# Shaping an antibody interface against a Streptomyces STAS domain

How does an antibody grip a surface where acidic and basic side chains lie among exposed hydrophobic groups? Covering the hydrophobic parts can pay, but a charge stripped of water usually needs a partner. That was the problem posed by this site on a STAS domain-containing protein from Streptomyces.

The target sequence: MSEDPEVLTTVTGEVRVVRVAGEFDFDTAERLVRAFDPREGGGATATVLDLSQVRFADSAFLHALLQARARHLEAGVPLVLAQPAACVVRLLEVTGTTGSFTLAGTVTAAVSAARGVSSDGPTEG

The starting antibody Fv: VH: QVQLQESGPGLVKPSQTLSLTCSFSGFSLDIPGLGVGWIRQPSGKGLEWLAYIRRRDRTSYNPSLKSRLTISKDTSKNQVSLKITSVTAADTAVYFCARLELIALDYWGQGTLVTVSS VL: DIQMTQSTSSLSASVGDRVTITCRASQRTSGFVAWYQQKPGKAVKLLIYYASRLQSGVPSRFSGSGSGTDYTLTISSLQQEDFATYFCQQQLGYRSTFGQGTKLEIK

The predicted pose of the binder on its target:
């Protein structure tokens, strides 16, 4: 049961940080789609997805990420993926979708990128 | 190299249980993202997915057949087994096992014919 | 579950032809569509995954395209070894459905 999916949302400097942990498959994908929705941000001006604790991700997980990307683009809200776990990196690579996302190596770097701090504006994917 | 090979009884009588084994090499089901699936093909017809199994005995079944299917693995032998209960002539088909690599079935066995006949 | 339909059951073509095989999903997908080649007596071979990604070792004359509900497999210049049955497949999570197949025959 340590693999049960968990989603935790916090706000840091008006940036919403959504941390996901555990294994995600078809049966849990709708939870992610809802949790990632920029309308769930409560006034936050940007979103960071902390993917460092994802233990397994399949096509349903990628679907949730792509929907999040589309919704954030439509809303004009920056979206950054922080510290994706190896299983997420592999999923993005085998599908050729890595370039569709802005990635950061740490949550701290992702929050800075999401706020557009000085010369470190959003990283092109 | 990744290889998979099916073995089965060839002939099964109606109402009996069909048992199939997939022996594979070149990978382990303990690797996240990998699985083994069973697919069948009746003569002159298309492919029908039956079941998947992956690490930690996570399983998925075709909903229309779920009550008759059991998939299991023996990781120490690199084998995956499928049982189909209460077979009828409709279960006559070539049965394939294949490796699931995240989003596609990238390696397949040659298939084994199973005929259900009295 | 999403149904995959290949409306053409057989197609005749000559060596050198450009061939297009189509597959329609019953509802929109995120592109988790694969294409397979089947020849009698041979193991099924993955050609294309994620709608358009070419599997390693597959000749570059094979390509895939599509989005939403409509997907295609294209062979740019048909070779003698390409006469086979072609299946599309949709997978989301650990559920799969296949199209009924398109048999490509020599003219």
């Amino acid at each position: 049961m340590s693999e049960d999916p968990e989603v935790l949302t916090t706000v840091t400097g008006e940036v919403r940080v959504v941390r996901v942990a555990g294994e995600f498959d078809f049966d849990t994908a709708e939870r992610l789609v809802r949790a990632f929705d920029p309308r769930e941000g409560g006034g936050a001006t940007a979103t960071v997805l902390d993917l460092s604790q994802v233990r397994f991700a399949d096509s349903a997980f990628l679907h949730a990420l792509l929907q999040a990307r589309a919704r954030h683009l439509e809303a004009g809200v920056p979206l950054v993926l922080a510290q994706p776990a190896a299983c997420v990196v592999r999923l993005l690579e085998v599908t050729g979708t890595t370039g569709s996302f802005t990635l950061a190596g740490t949550v701290t770097a992702a929050v800075s990128a999401a706020r557009g701090v000085s010369s470190d504006g959003p990283t092109e994917g | 190299q990744v290889q998979l090979q099916e073995s089965g009884p060839g002939l099964v009588k109606p109402s009996q249980t069909l048992s199939l084994t997939c022996s594979f090499s070149g990978f382990s089901l303990d690797i996240p993202g990998l699985g083994v699936g069973w697919i069948r093909q009746p003569s002159g017809k298309g492919l029908e997915w039956l079941a998947y199994i992956r690490r930690r005995d996570r399983t998925s079944y075709n909903p229309s057949l779920k009550s008759r299917l059991t998939i299991s693995k023996d990781t120490s032998k690199n084998q995956v087994s499928l049982k189909i209960t209460s077979v009828t002539a409709a279960d006559t088909a070539v049965y394939f096992c294949a490796r699931l690599e995240l989003i596609a079935l990238d390696y397949w066995g040659q298939g084994t014919l199973v005929t259900v006949s009295s | 579950d999403i149904q995959m339909t290949q409306s053409t059951s057989s197609l005749s073509a000559s060596v050198g032809d450009r061939v297009t095989i189509t597959c329609r999903a019953s509802q929109r997908t995120s592109g988790f569509v694969a294409w397979y080649q089947q020849k009698p007596g041979k193991a099924v071979k993955l050609l294309i995954y994620y709608a358009s990604r070419l599997q390693s070792g597959v000749p570059s004359r094979f390509s895939g395209s599509g989005s939403g509900t409509d997907y295609t497999l294209t062979i740019s210049s048909l070779q003698q070894e390409d006469f086979a049955t072609y299946f599309c497949q949709q997978q989301l999570g650990y559920r799969s459905t296949f199209g009924q197949g398109t048999k490509l025959e020599i003219k």

Numbering runs sequentially along each chain, with antibody residues marked heavy or light. All structures and binding effects here were predicted by a model, and none is an experimental finding. Each trial modified the best design so far, called the parent.

## The heavy chain and target Arg90

Trial 1 introduced heavy G33D, and the modelled interface improved greatly. The starting antibody could not be placed reliably on the target, whereas the new aspartate in CDR-H1 formed a salt bridge with target Arg90. A carboxylate where glycine had offered no side chain plausibly anchored the complex. This variant became the parent.

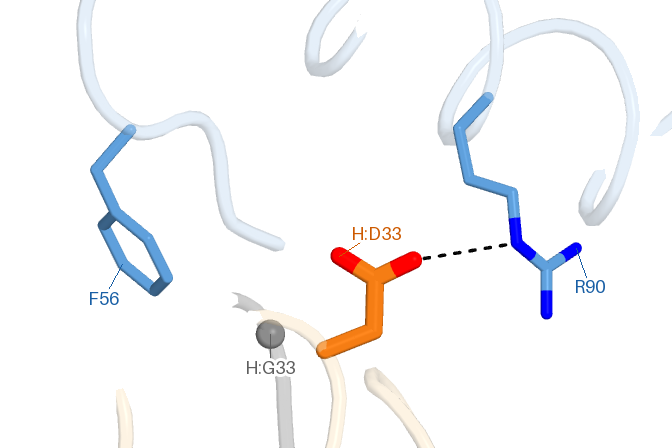
Heavy G33D is shown with target Phe56 and Arg90, with the old side chain in gray, the new one in orange and target residues in blue. Here and below, any dashes link polar atoms that lie close in one sampled model; the discussion ignores those that don't recur across predictions.

Heavy E101T, in trial 2, was predicted to be harmless, ranking about level with the parent, which was kept. The CDR-H3 glutamate had also paired with target Arg90, while threonine found no stable partner. Perhaps heavy Asp33 made another acid dispensable.

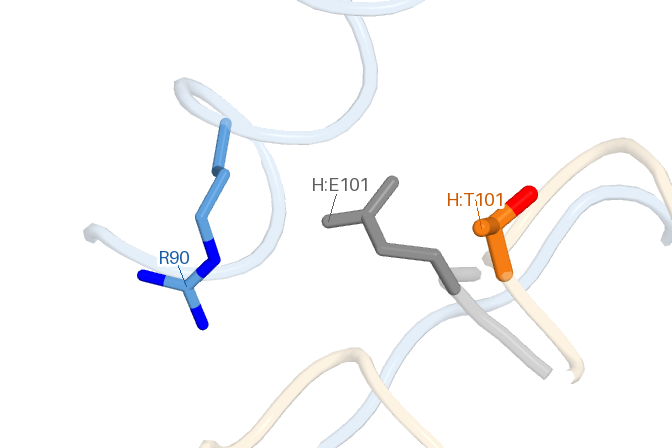
Heavy E101T is shown with target Arg90.

## The light chain around target His63

Trial 3 made light L92W and ranked far worse. The CDR-L3 leucine had rested against target Phe26, Ser59, Ala60 and His63; with tryptophan, no dependable arrangement emerged. The indole may have been too bulky for that space.

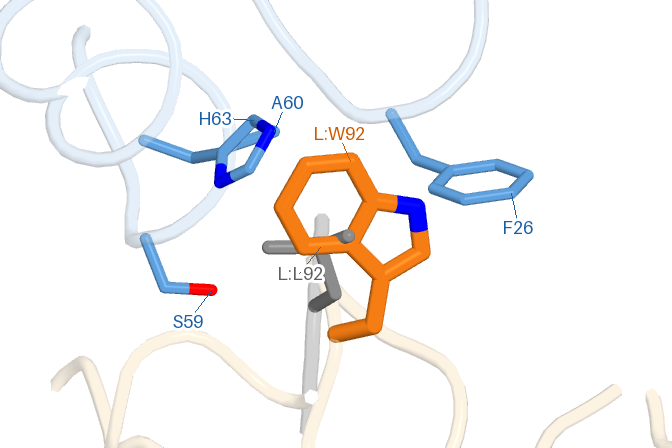
Light L92W appears with target Phe26, Ser59, Ala60 and His63.

With light S30Y in trial 4, predicted binding was much weaker. Serine in CDR-L1 had hydrogen-bonded to target His63. Tyrosine kept the contact but lost the bond, presumably because its hydroxyl sits much farther from the backbone.

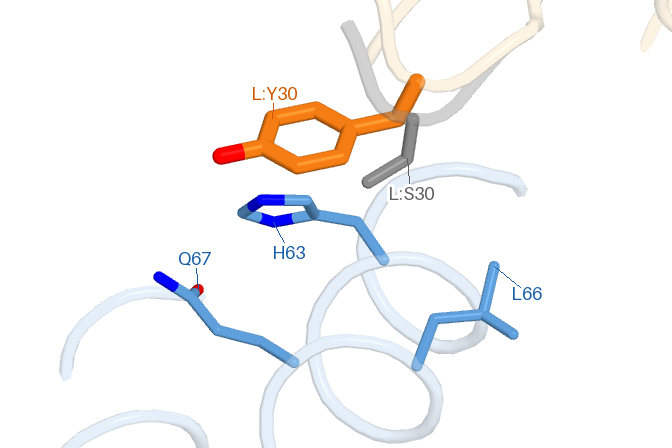
Light S30Y appears with target His63, Leu66 and Gln67.

## Around target Val94 and Thr95

Trial 5 combined light T29I/R53K and came out ahead in the prediction. Light position 29, in CDR-L1, only grazed target His63 before and after. In CDR-L2, lysine kept arginine's contact with target Thr95 but lost its hydrogen bond to the target Val94 backbone. A bond from light Gln91 to target Ser59 also disappeared. These contacts did not explain the gain, and neither substitution could be credited alone. Both were carried forward.

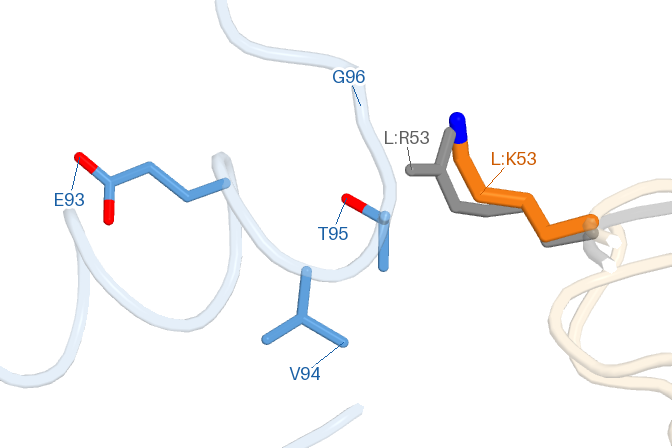
Light R53K is drawn with target Glu93, Val94, Thr95 and Gly96.

Trial 6, heavy L102M/light K53E, ranked worse. Methionine in CDR-H3 retained leucine's contacts with target Leu91 and Val94 and also reached target Arg90, while glutamate largely gave up lysine's contact with target Thr95. Either methionine's flexibility or the shorter, oppositely charged glutamate could have been responsible.

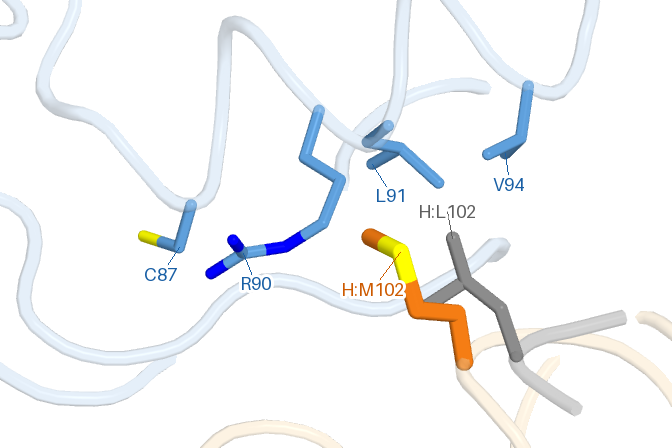
Heavy L102M is drawn with target Cys87, Arg90, Leu91 and Val94.

## CDR-L3 and the surrounding contacts

In trial 7, light L92S made the modelled interface deteriorate sharply. Leucine had lain against target Phe26 and His63, and the serine variant had no reliable placement. A small polar group probably could not replace that hydrophobic surface.

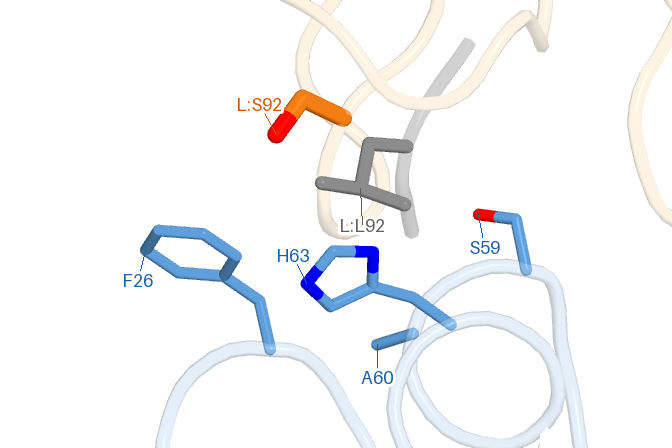
Light L92S is shown with target Phe26, Ser59, Ala60 and His63.

Trial 8 repeated light L92W on the current parent and came out far behind. Leucine's contacts with target Phe26 and His63 again gave way to an uncertain complex. With both smaller and larger replacements disfavored, shape seemed to matter alongside hydrophobicity.

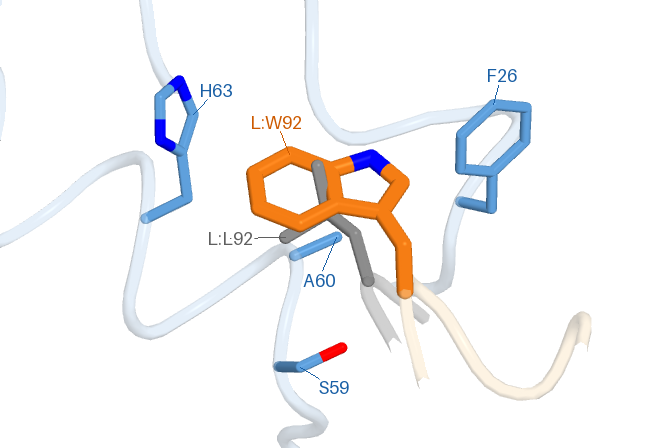
Light L92W is shown with target Phe26, Ser59, Ala60 and His63.

Heavy R58L/L102M, in trial 9, was predicted to be harmful. The CDR-H2 arginine had formed salt bridges with target Glu23 and Asp25, whereas leucine merely brushed Glu23. Methionine again added contact with target Arg90. Losing the charge pairing was a plausible cost, although methionine, present in both this trial and trial 6, was never tested alone.

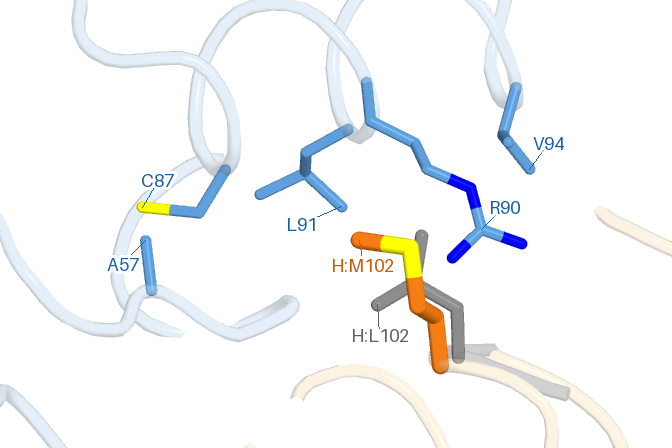
Heavy L102M appears with target residues including Arg90, Leu91 and Val94.

Trial 10 introduced light G93V, and predicted binding was weaker. The CDR-L3 glycine had hydrogen-bonded through its backbone to target Ser59, which valine scarcely reached. Light Leu92 picked up a backbone bond to that serine but lost target Phe26. The branched side chain may have shifted a loop that relied on glycine's flexibility.

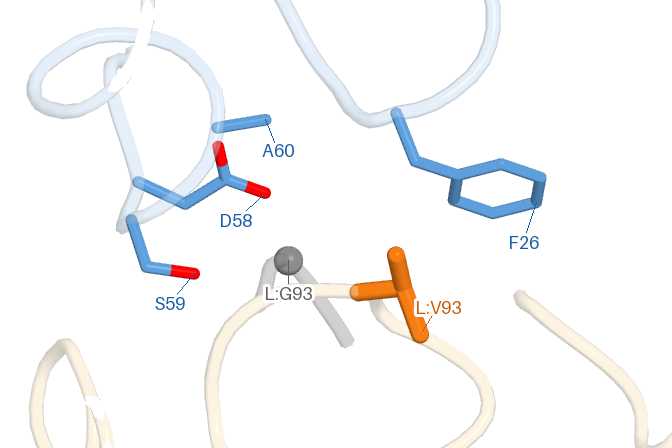
Light G93V appears with target Phe26, Asp58, Ser59 and Ala60.

The framework substitution light Y49T ranked worse in trial 11. Tyrosine had only skimmed target Val94, and threonine made no lasting contact. Heavy Ile103 also lost that valine, although light Lys53 gained a bond to its backbone. The aromatic ring may have supported neighboring interface residues.

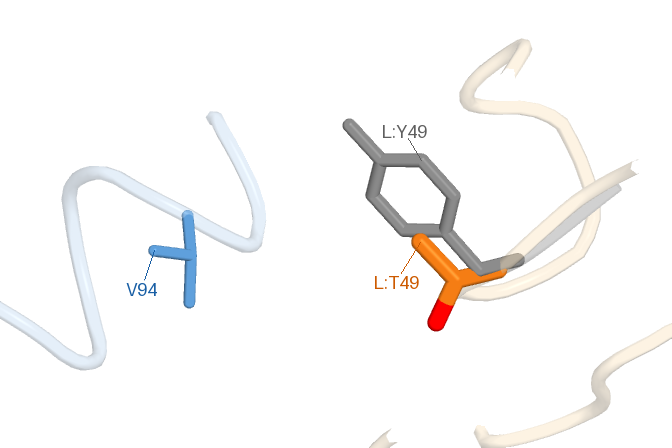
Light Y49T is drawn with target Val94.

Trial 12 made light Y94D, and the modelled interface improved. The CDR-L3 tyrosine had leaned on target Phe56 and Asp58. Aspartate instead formed a backbone hydrogen bond to target Asp58, despite bringing like charges together. Heavy Arg58 gained packing against target Glu23 and Phe56, while light Leu92 lost target Phe26. The new bond and rearranged packing may have outweighed the repulsion. This variant became the parent.

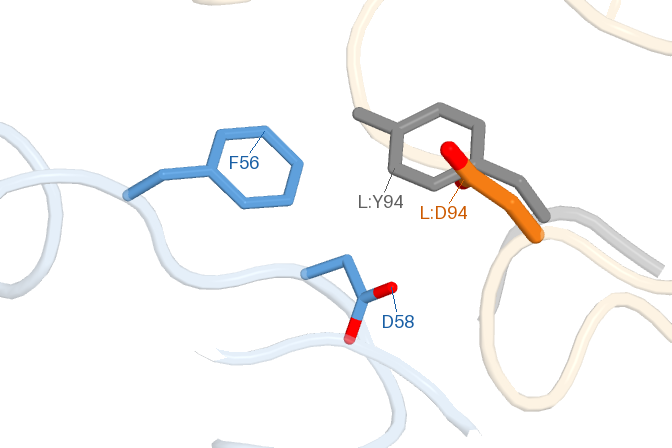
Light Y94D is drawn with target Phe56 and Asp58.

Light Y50D/D94L came out far behind in trial 13. The parent's CDR-L2 tyrosine had covered target Thr95 and Thr97, and light Asp94 had bonded to target Asp58. With both replaced, the antibody could not be positioned with confidence, and either loss might have mattered.

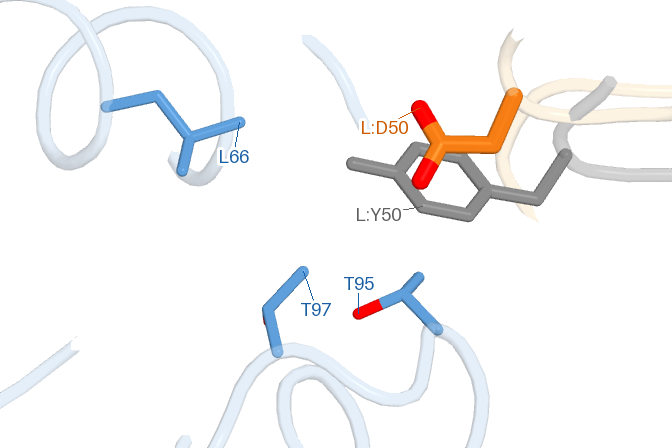
Light Y50D is shown with target Leu66, Thr95 and Thr97.

Trial 14, heavy R56Y/light G93N, gave much weaker predicted binding. The CDR-H2 arginine had paired with target Glu3 and Glu23, despite lying near target Arg55; tyrosine hardly met Glu23. Asparagine exchanged glycine's backbone bond to target Ser59 for contact with target Phe26. Both substitutions removed polar interactions, but their costs could not be separated.

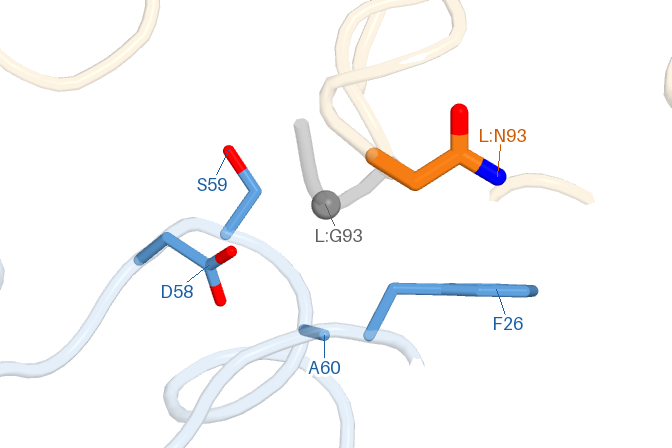
Light G93N is shown with target Phe26, Asp58, Ser59 and Ala60.

## The light chain against the target helices

In trial 15, light F32Y ranked far worse. Phenylalanine in CDR-L1 had nestled against target Ser59, Leu62 and His63. Tyrosine kept the serine and leucine contacts and hydrogen-bonded to the histidine's backbone. However, light Ser30 lost packing against target His63, heavy Ile103 lost target Val94, and light Asp94 lost its bond to target Asp58. Accommodating the hydroxyl apparently disturbed the wider fit.

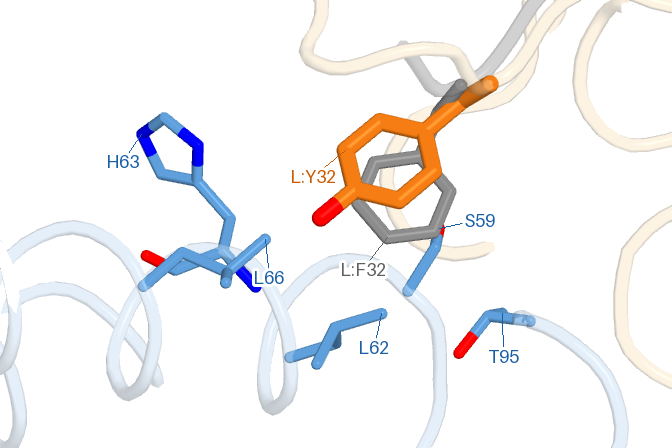
Light F32Y appears with target residues including Ser59, Leu62 and His63.

Light L92N, in trial 16, was predicted to be very harmful. Asparagine touched target Phe26 where leucine had touched target His63, and heavy Ile103 lost target Val94. Since asparagine is fairly close to leucine in size, its polarity was a likely problem.

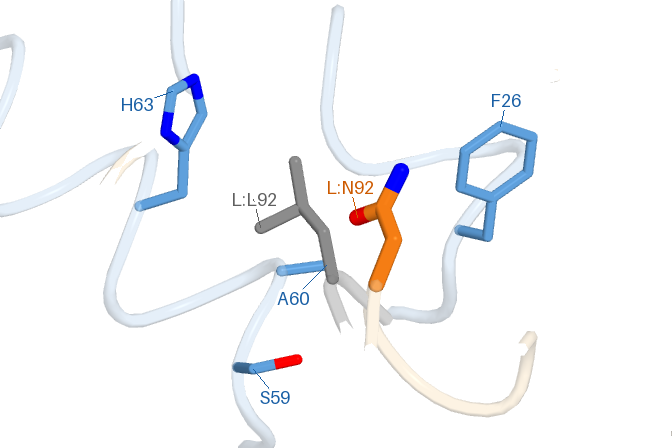
Light L92N appears with target Phe26, Ser59, Ala60 and His63.

With light K53Y in trial 17, the modelled interface deteriorated. Tyrosine preserved lysine's contact with target Thr95 and added a hydrogen bond to its backbone, while light Leu92 regained target Phe26. These gains left the poorer ranking unexplained.

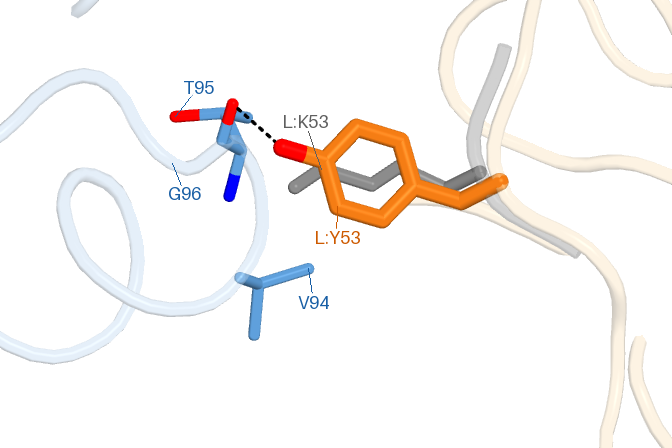
Light K53Y is drawn with target Val94, Thr95 and Gly96.

## The whole interface

The best design came from trial 12 and carried heavy G33D with light T29I/R53K/Y94D. It ranked far better than the start, although its interface was predicted with only moderate confidence.

Its sequence: VH: QVQLQESGPGLVKPSQTLSLTCSFSGFSLDIPDLGVGWIRQPSGKGLEWLAYIRRRDRTSYNPSLKSRLTISKDTSKNQVSLKITSVTAADTAVYFCARLELIALDYWGQGTLVTVSS VL: DIQMTQSTSSLSASVGDRVTITCRASQRISGFVAWYQQKPGKAVKLLIYYASKLQSGVPSRFSGSGSGTDYTLTISSLQQEDFATYFCQQQLGDRSTFGQGTKLEIK

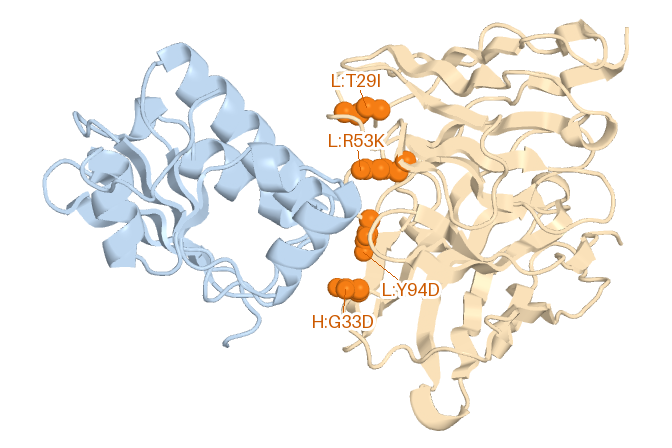
The final complex is shown with the target in pale blue, the antibody in pale orange and side chains that differ from the start as orange spheres.

On the heavy chain, the predictions favored complementary charges: Asp33 facing target Arg90, with Glu101 then replaceable by threonine. Heavy Arg56 and Arg58 met the acidic patch of target Glu3, Glu23 and Asp25, though both were tested only in combinations. Hydrophobic heavy Leu102 and Ile103 covered the area around target Val94.

On the light chain, they favored a close fit around target Ser59 and His63: a small hydroxyl at light Ser30, a plain aromatic ring at light Phe32, a medium aliphatic group at light Leu92 and no side chain at light Gly93. Aspartate was preferred to tyrosine at light position 94. Light Tyr49, Tyr50 and Lys53 lined the region of target Val94 and Thr95.

The predictions argued against bulky or polar replacements for light Leu92, enlarging light positions 30, 32 or 93, and accepting a new hydrogen bond at the expense of the surrounding fit.